The starting design is an antibody Fv set against the C-terminal domain of ribosomal protein L7/L12 from Tistrella. Every structure and binding effect described here is computed, and none has been measured.

Target: MPMIPHHDATTRGLICPTCGWSVVSTALPAVLTDDRPWRLFAAGFPTTDRDRLKALAEVRGSNLVEAAKLVRAMGTGPDTLVFEGRASELVQRMARLRAAGITVATDPGFPHDTPAALAAARRVRVAL

Starting design: VH: EVQLQESGPSLVKPSQTLSLTCSVTGVEASHYRLNWIRKFPGNKFEYMGYIFSARDYYYNPSLKSRISFTRDTSKNQFYLKLNSVTTEDTATYYCAISNLKIWGAGTTVTVSS VL: DVVMTQSPVSLPVSLGDQASISCRSSQSPLDSDGNNYVHWFLQKPGQSPKLLIYKVSNRASGVPDRFSGSGSGTDFTFKISRVEAEDLGVYFCFQNLPDLRTFGGGTKLEIK

Predicted structure:
Amino acid sequence: MPMIPHHDATTRGLICPTCGWSVVSTALPAVLTDDRPWRLFAAGFPTTDRDRLKALAEVRGSNLVEAAKLVRAMGTGPDTLVFEGRASELVQRMARLRAAGITVATDPGFPHDTPAALAAARRVRVAL
Amino acid sequence: EVQLQESGPSLVKPSQTLSLTCSVTGVEASHYRLNWIRKFPGNKFEYMGYIFSARDYYYNPSLKSRISFTRDTSKNQFYLKLNSVTTEDTATYYCAISNLKIWGAGTTVTVSS
Amino acid sequence: DVVMTQSPVSLPVSLGDQASISCRSSQSPLDSDGNNYVHWFLQKPGQSPKLLIYKVSNRASGVPDRFSGSGSGTDFTFKISRVEAEDLGVYFCFQNLPDLRTFGGGTKLEIK
């Protein structure tokens, strides 16, 4: 059941626009309100690794050919930008790349790299 | 294929500003930290720094008062300026990306009267 | 003041010899992730530097297994098990951490 953020003068919460289910809170988790543009960097891997290539393509919203082009010029450490966006979007993409075995980093250090922040972001179906 | 090419003057007079360009082909340069490195006569390398964006860059402390990096993403180009050069700045200058896995061909700059 | 001290400066060899090059860092290049960020490059005459070994002991893609690296703490070693003519040139170590990006002074590998 996809939930989206909403708020009025005194409350903030999540609402399902299809069924009207809502969760109301006066203090949303920080990951949902941090709108600064966070940057996600990834380390290279062999382009023959189709599972990792698929994960990268998903995170970037690209096809496998474009993902492979990027990977060929990636370094041995997490130095290549693969995503930029708000905290709730980035934490989900970090989880996706890590699950595929891709080494990642943020710049600067990402304060929402926690299981709780990931869980909160997943409940609102932010981009990914 | 990813390629980097340095360009600029081969001769600069002391006290002037050295300006170099790194042109990137084969990838969108905005995804990569662009490093500048120089090699002095006698095979001594110095890491000069990197630029990713206006807020994400690094200058070697020995150069920080004289050096600046900029970029133009629409041209896929990066720029180095080194102010107040002396003969000690005579070197071959390189740009590199991908944690120094991919290097340009280098450009030799002589600082001389 | 972070320095990498590389030795020897010149290493004359016969083809087929083993070669050994050392680097010592003035500070540990160990990152909080448990890896030492020490890399080895070769520059042949008229060419750009080529990465051979990264993070102490990992060979870069396409690098023959006669090249190896080892070390810990502040002392790092690069070895060629059997030198071939294509291996001649100048070798450099490099440490790559924030505030610790420095090259060694280079070792010229040349024929006796």

Binder residues are marked HC (heavy chain) or LC (light chain) and numbered sequentially along each chain. Unmarked residues belong to the target.

The heavy chain makes most of the contacts. In CDR-H1, HC H31 pairs its backbone with strand residue L81, HC Y32 lies against L70, A73 and T80, and HC R33 forms salt bridges with D79 and D107. In CDR-H2, HC F52 covers R39, F41 and L81. CDR-H3 hydrogen-bonds to the target's backbone from A73 to G77, where a helix gives way to a loop, and LC Y54 rests on T76.

Does the HC K101→N candidate retain, exceed or fall short of the starting design's binding?

Result: It is predicted to fall far short. The CDR-H3 lysine hydrogen-bonds to the backbone of M74, and with asparagine no reliable pose emerges. The shorter, neutral side chain may be unable to replace that bond. The starting design remains the template, the best design so far and the one that receives the next edit.

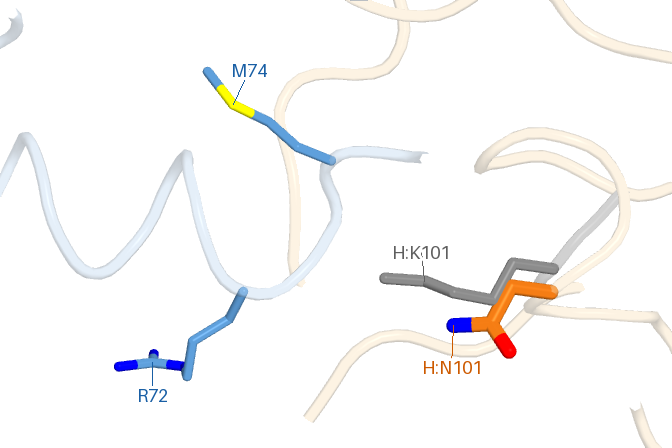
HC K101→N near R72 and M74, with the old side chain gray, the new one orange and target residues blue. These views use one predicted model apiece and draw its polar contacts as dashes; some don't hold up in repeat predictions, and the text doesn't count them.

Does HC Y32→F make the association with the target less stable?

Result: No, the modelled association becomes more stable. Removing the hydroxyl costs a hydrogen bond to the L70 backbone, but the ring still sits against L70, A73 and T80. This largely nonpolar patch may prefer a plain ring. HC N99 also trades its bonds to T76 and G77 for a backbone hydrogen bond to D79. The edit enters the template.

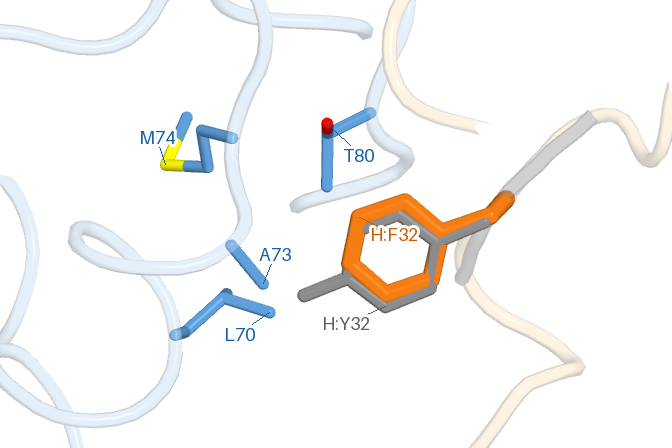
HC Y32→F beside L70, A73, M74 and T80.

Where does the HC K101→W candidate land relative to the template?

Result: Far below it in predicted binding. In the template, the lysine reaches the backbones of both R72 and M74, whereas the tryptophan candidate cannot be placed with confidence. Carbonyls exposed at a helix end suit a flexible, positive donor, and a bulky indole is probably a poor substitute.

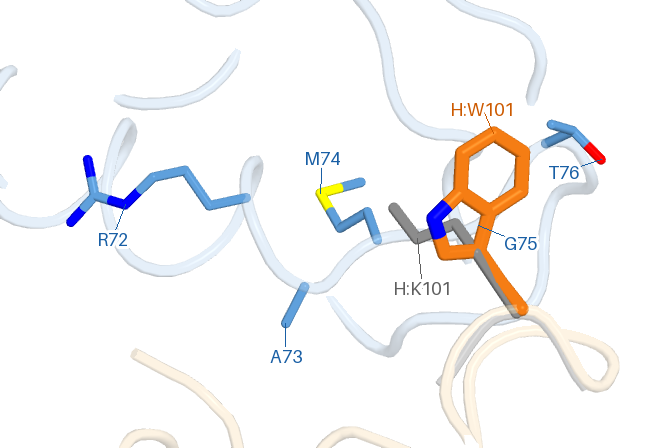
HC K101→W along the stretch from R72 to T76.

Will the target be bound less tightly after HC F32→H?

Result: No, about equally tightly, by prediction. Histidine keeps A73 and T80 but loses L70, and HC H31 gives up a hydrogen bond to L81. Meanwhile HC R33 gains a salt bridge with D79, and HC N99 picks up G75 and T76. The gains may offset the losses. The template keeps phenylalanine.

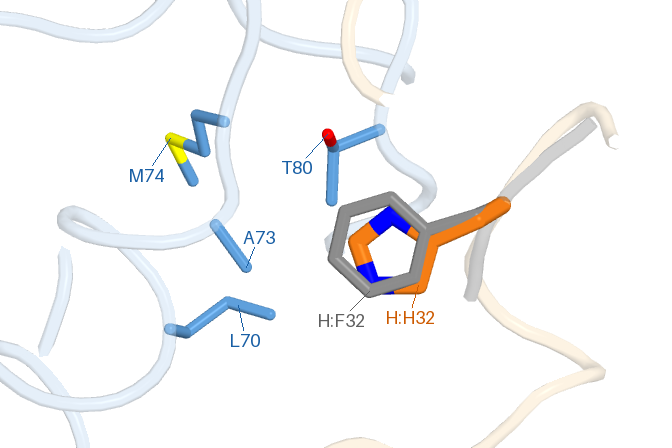
HC F32→H with L70, A73, M74 and T80.

How does a candidate with HC F52→S and HC K101→D bind compared with the template?

Result: It is predicted to bind far more weakly, with no dependable pose. Serine removes the ring that covers R39, F41 and L81, and aspartate puts a negative charge where lysine meets backbone carbonyls. Either could be costly, and their effects cannot be separated here.

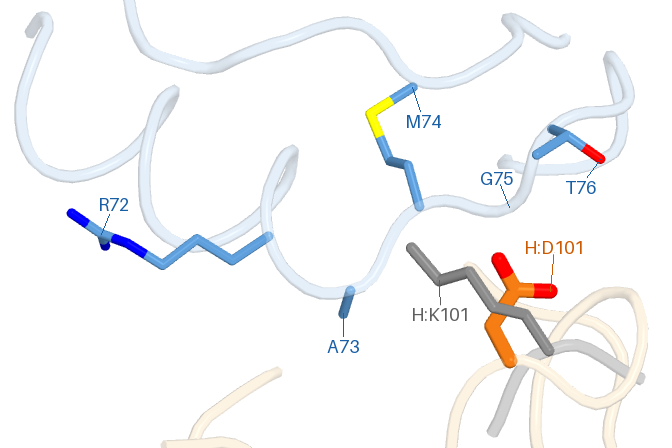
HC K101→D near target residues R72 to T76.

With HC S98→G and LC Y54→F, does binding match, exceed or fall short of the template's?

Result: Computed binding roughly matches it. Glycine loses the serine's hydrogen bond to the A73 backbone and only grazes the target, while phenylalanine rests on T76 as tyrosine does. Elsewhere, HC F32 gains contact with M74 and HC R33 leaves F41. Neither hydroxyl seems essential, but the edits are not carried forward.

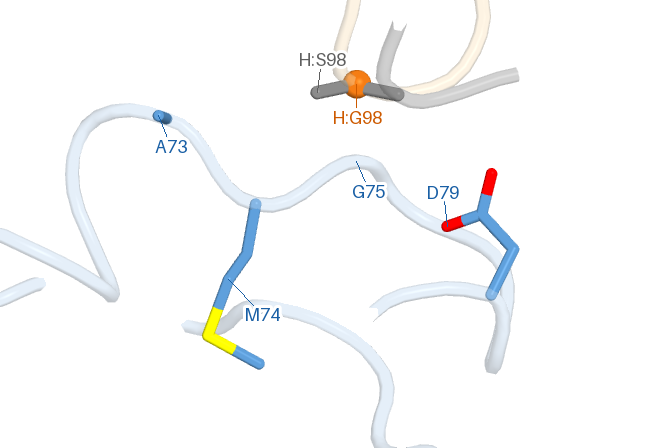
HC S98→G beside A73, M74, G75 and D79.

Do HC F32→H, HC R33→Q, HC F52→L and HC D56→E together make the association less stable?

Result: Yes, it is predicted to be far less stable, and no convincing complex forms. The histidine is tolerated alone, so suspicion falls on the other edits or the combination. Glutamine cannot keep the salt bridge from HC R33 to D107, and leucine offers F41 and L81 no aromatic face. Glutamate lengthens an acid that pairs with R39 but also lies near the like-charged D107.

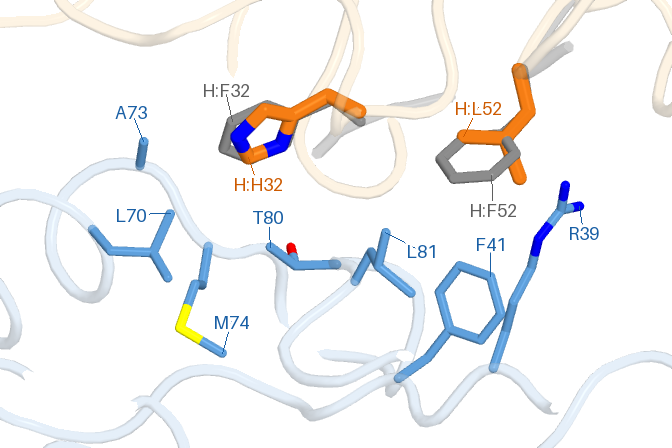
HC F32→H and HC F52→L, laid onto the template's pose, near R39, F41, L70, A73 and L81.

Where does HC S98→I place the design relative to the template?

Result: Far below it in modelled binding. The serine hydrogen-bonds to the A73 backbone, and isoleucine leaves the pose uncertain. Since the glycine candidate manages without that bond, crowding by the branched side chain is the likelier cause.

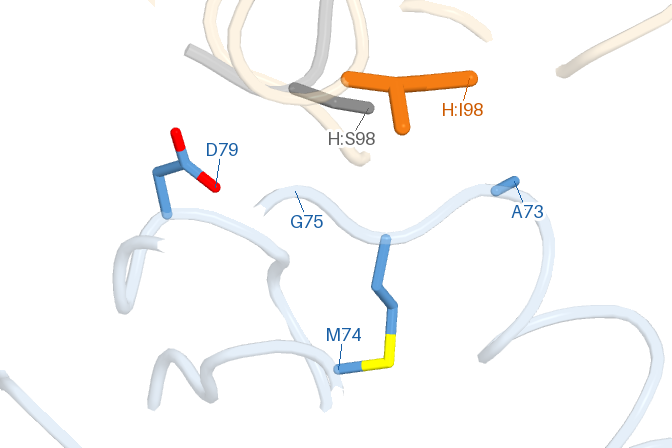
HC S98→I with A73, M74, G75 and D79.

Will the target be held less tightly after HC S98→T, HC N99→A, HC K101→S and LC Y54→F?

Result: Yes, far less tightly in the prediction, which yields no trustworthy pose. The heavy-chain edits alter the CDR-H3 residues that engage R72, A73, M74 and D79. Losing the lysine fits the earlier setbacks at that position, though no single edit can be blamed.

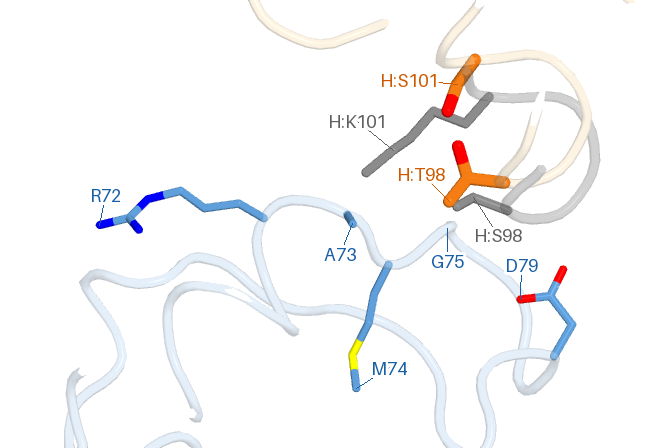
HC S98→T and HC K101→S near R72, A73, M74 and D79.

How does binding compare with the template's after HC F32→Y, HC F52→Y, HC S53→I and HC I102→F?

Result: It is expected to be far weaker, and the binder finds no clear placement. The edit at HC 32 undoes an earlier gain. The others add a hydroxyl by F41 and L81, bulk near R39 and a ring against A73. Crowding is possible, but the contacts do not settle the cause.

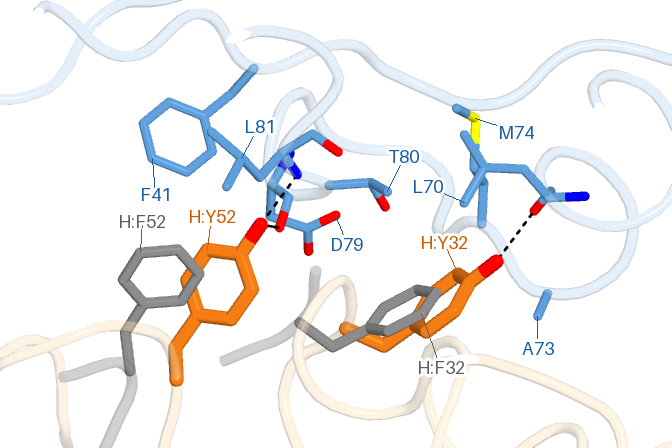
HC F32→Y and HC F52→Y among F41, L70, A73, T80 and L81.

Does a candidate with HC R33→G and HC N99→K retain, exceed or fall short of the template's binding?

Result: It is predicted to fall short. Glycine gives up the arginine's contact with F41 and its salt bridge with D107. The new lysine still touches D79, but the backbone hydrogen bond is gone. A positive charge at HC 99 apparently does not make up for these losses.

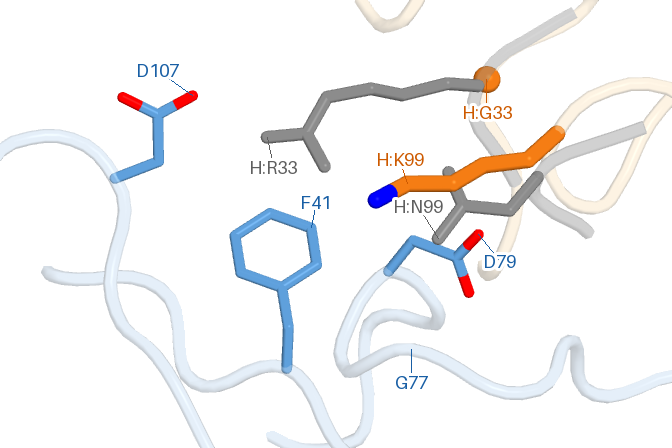
HC R33→G and HC N99→K with F41, G77, D79 and D107.

Do HC F52→N and LC Y54→M destabilize the association?

Result: Yes, the computed association is far less stable, with no well-defined pose. Both edits remove aromatic rings, one from R39, F41 and L81 and the other from T76. A small polar asparagine probably covers the strand surface poorly, although the methionine may contribute too.

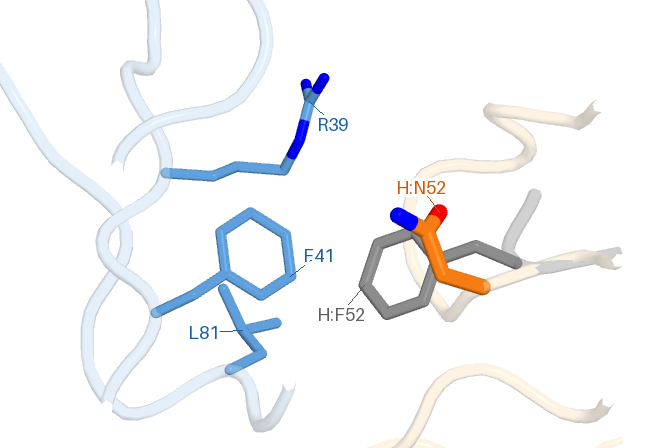
HC F52→N facing R39, F41 and L81.

Where does a candidate with HC H31→Y and LC A60→Y land relative to the template?

Result: Far above it in predicted binding. HC Y31 keeps the backbone pairing with L81 and lays its ring against R60 and L81, giving up the histidine's L70 contact and side-chain hydrogen bond. In CDR-L2, LC Y60 reaches T76, where alanine makes no lasting contact. HC N99 also regains its bonds to the T76 and G77 backbones. Both rings plausibly help by burying more surface, and both enter the template.

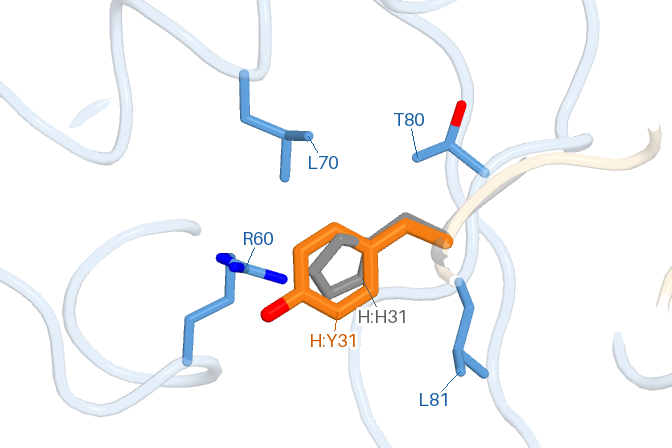
HC H31→Y beside R60, L70, T80 and L81.

Will the target be bound less tightly after HC S53→V, HC A54→S, HC Y58→T and LC Y37→Q?

Result: No, it is predicted to be bound more tightly. Valine settles against R39, which serine only brushes, while the other edited positions make no consistent target contact before or after. HC F52 lets go of R39, and HC N99 loses its bonds to T76 and G77. Nonpolar contact with the arginine's long side chain may explain the gain, but indirect effects of the other edits remain possible. All four are kept.

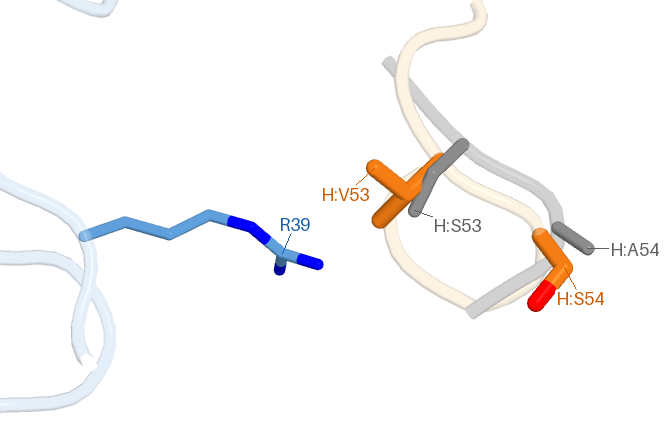
HC S53→V and HC A54→S near R39.

This candidate is the best overall, with predicted binding far better than the starting design's. It carries HC H31→Y, HC Y32→F, HC S53→V, HC A54→S, HC Y58→T, LC Y37→Q and LC A60→Y.

Final design: VH: EVQLQESGPSLVKPSQTLSLTCSVTGVEASYFRLNWIRKFPGNKFEYMGYIFVSRDYTYNPSLKSRISFTRDTSKNQFYLKLNSVTTEDTATYYCAISNLKIWGAGTTVTVSS VL: DVVMTQSPVSLPVSLGDQASISCRSSQSPLDSDGNNQVHWFLQKPGQSPKLLIYKVSNRYSGVPDRFSGSGSGTDFTFKISRVEAEDLGVYFCFQNLPDLRTFGGGTKLEIK

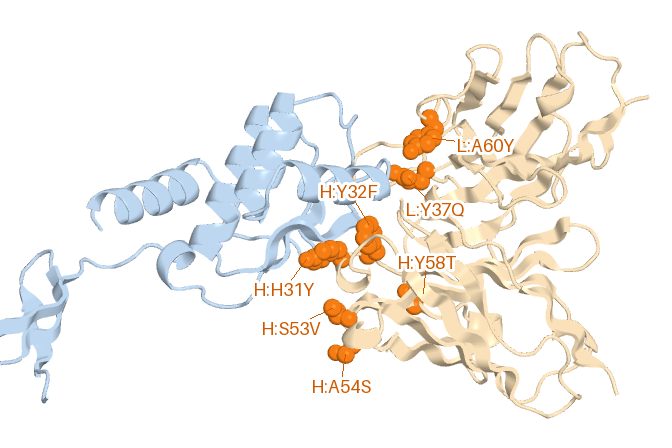
The whole final complex, with the target pale blue, the binder pale orange and side chains that differ from the start as orange spheres.

What does this target want from a binder?

The predictions favor aromatic rings on its nonpolar surfaces: tyrosine at HC 31 against R60 and L81, phenylalanine at HC 52 over F41 and L81, and rings at LC 54 and LC 60 against T76. At HC 32, facing A73 and T80, phenylalanine does better than tyrosine, and histidine about matches it. Valine at HC 53 appears to suit R39.

They also favor lysine at HC 101 for the R72 and M74 backbones, arginine at HC 33 for D107, asparagine at HC 99 for D79, and a small residue at HC 98. Only HC 32, HC 98 and HC 101 are tested alone, so the other preferences are less certain. The predictions argue most clearly against replacing HC K101 or adding bulk at HC 98, and every combination that replaces HC F52 or HC R33 also fares worse.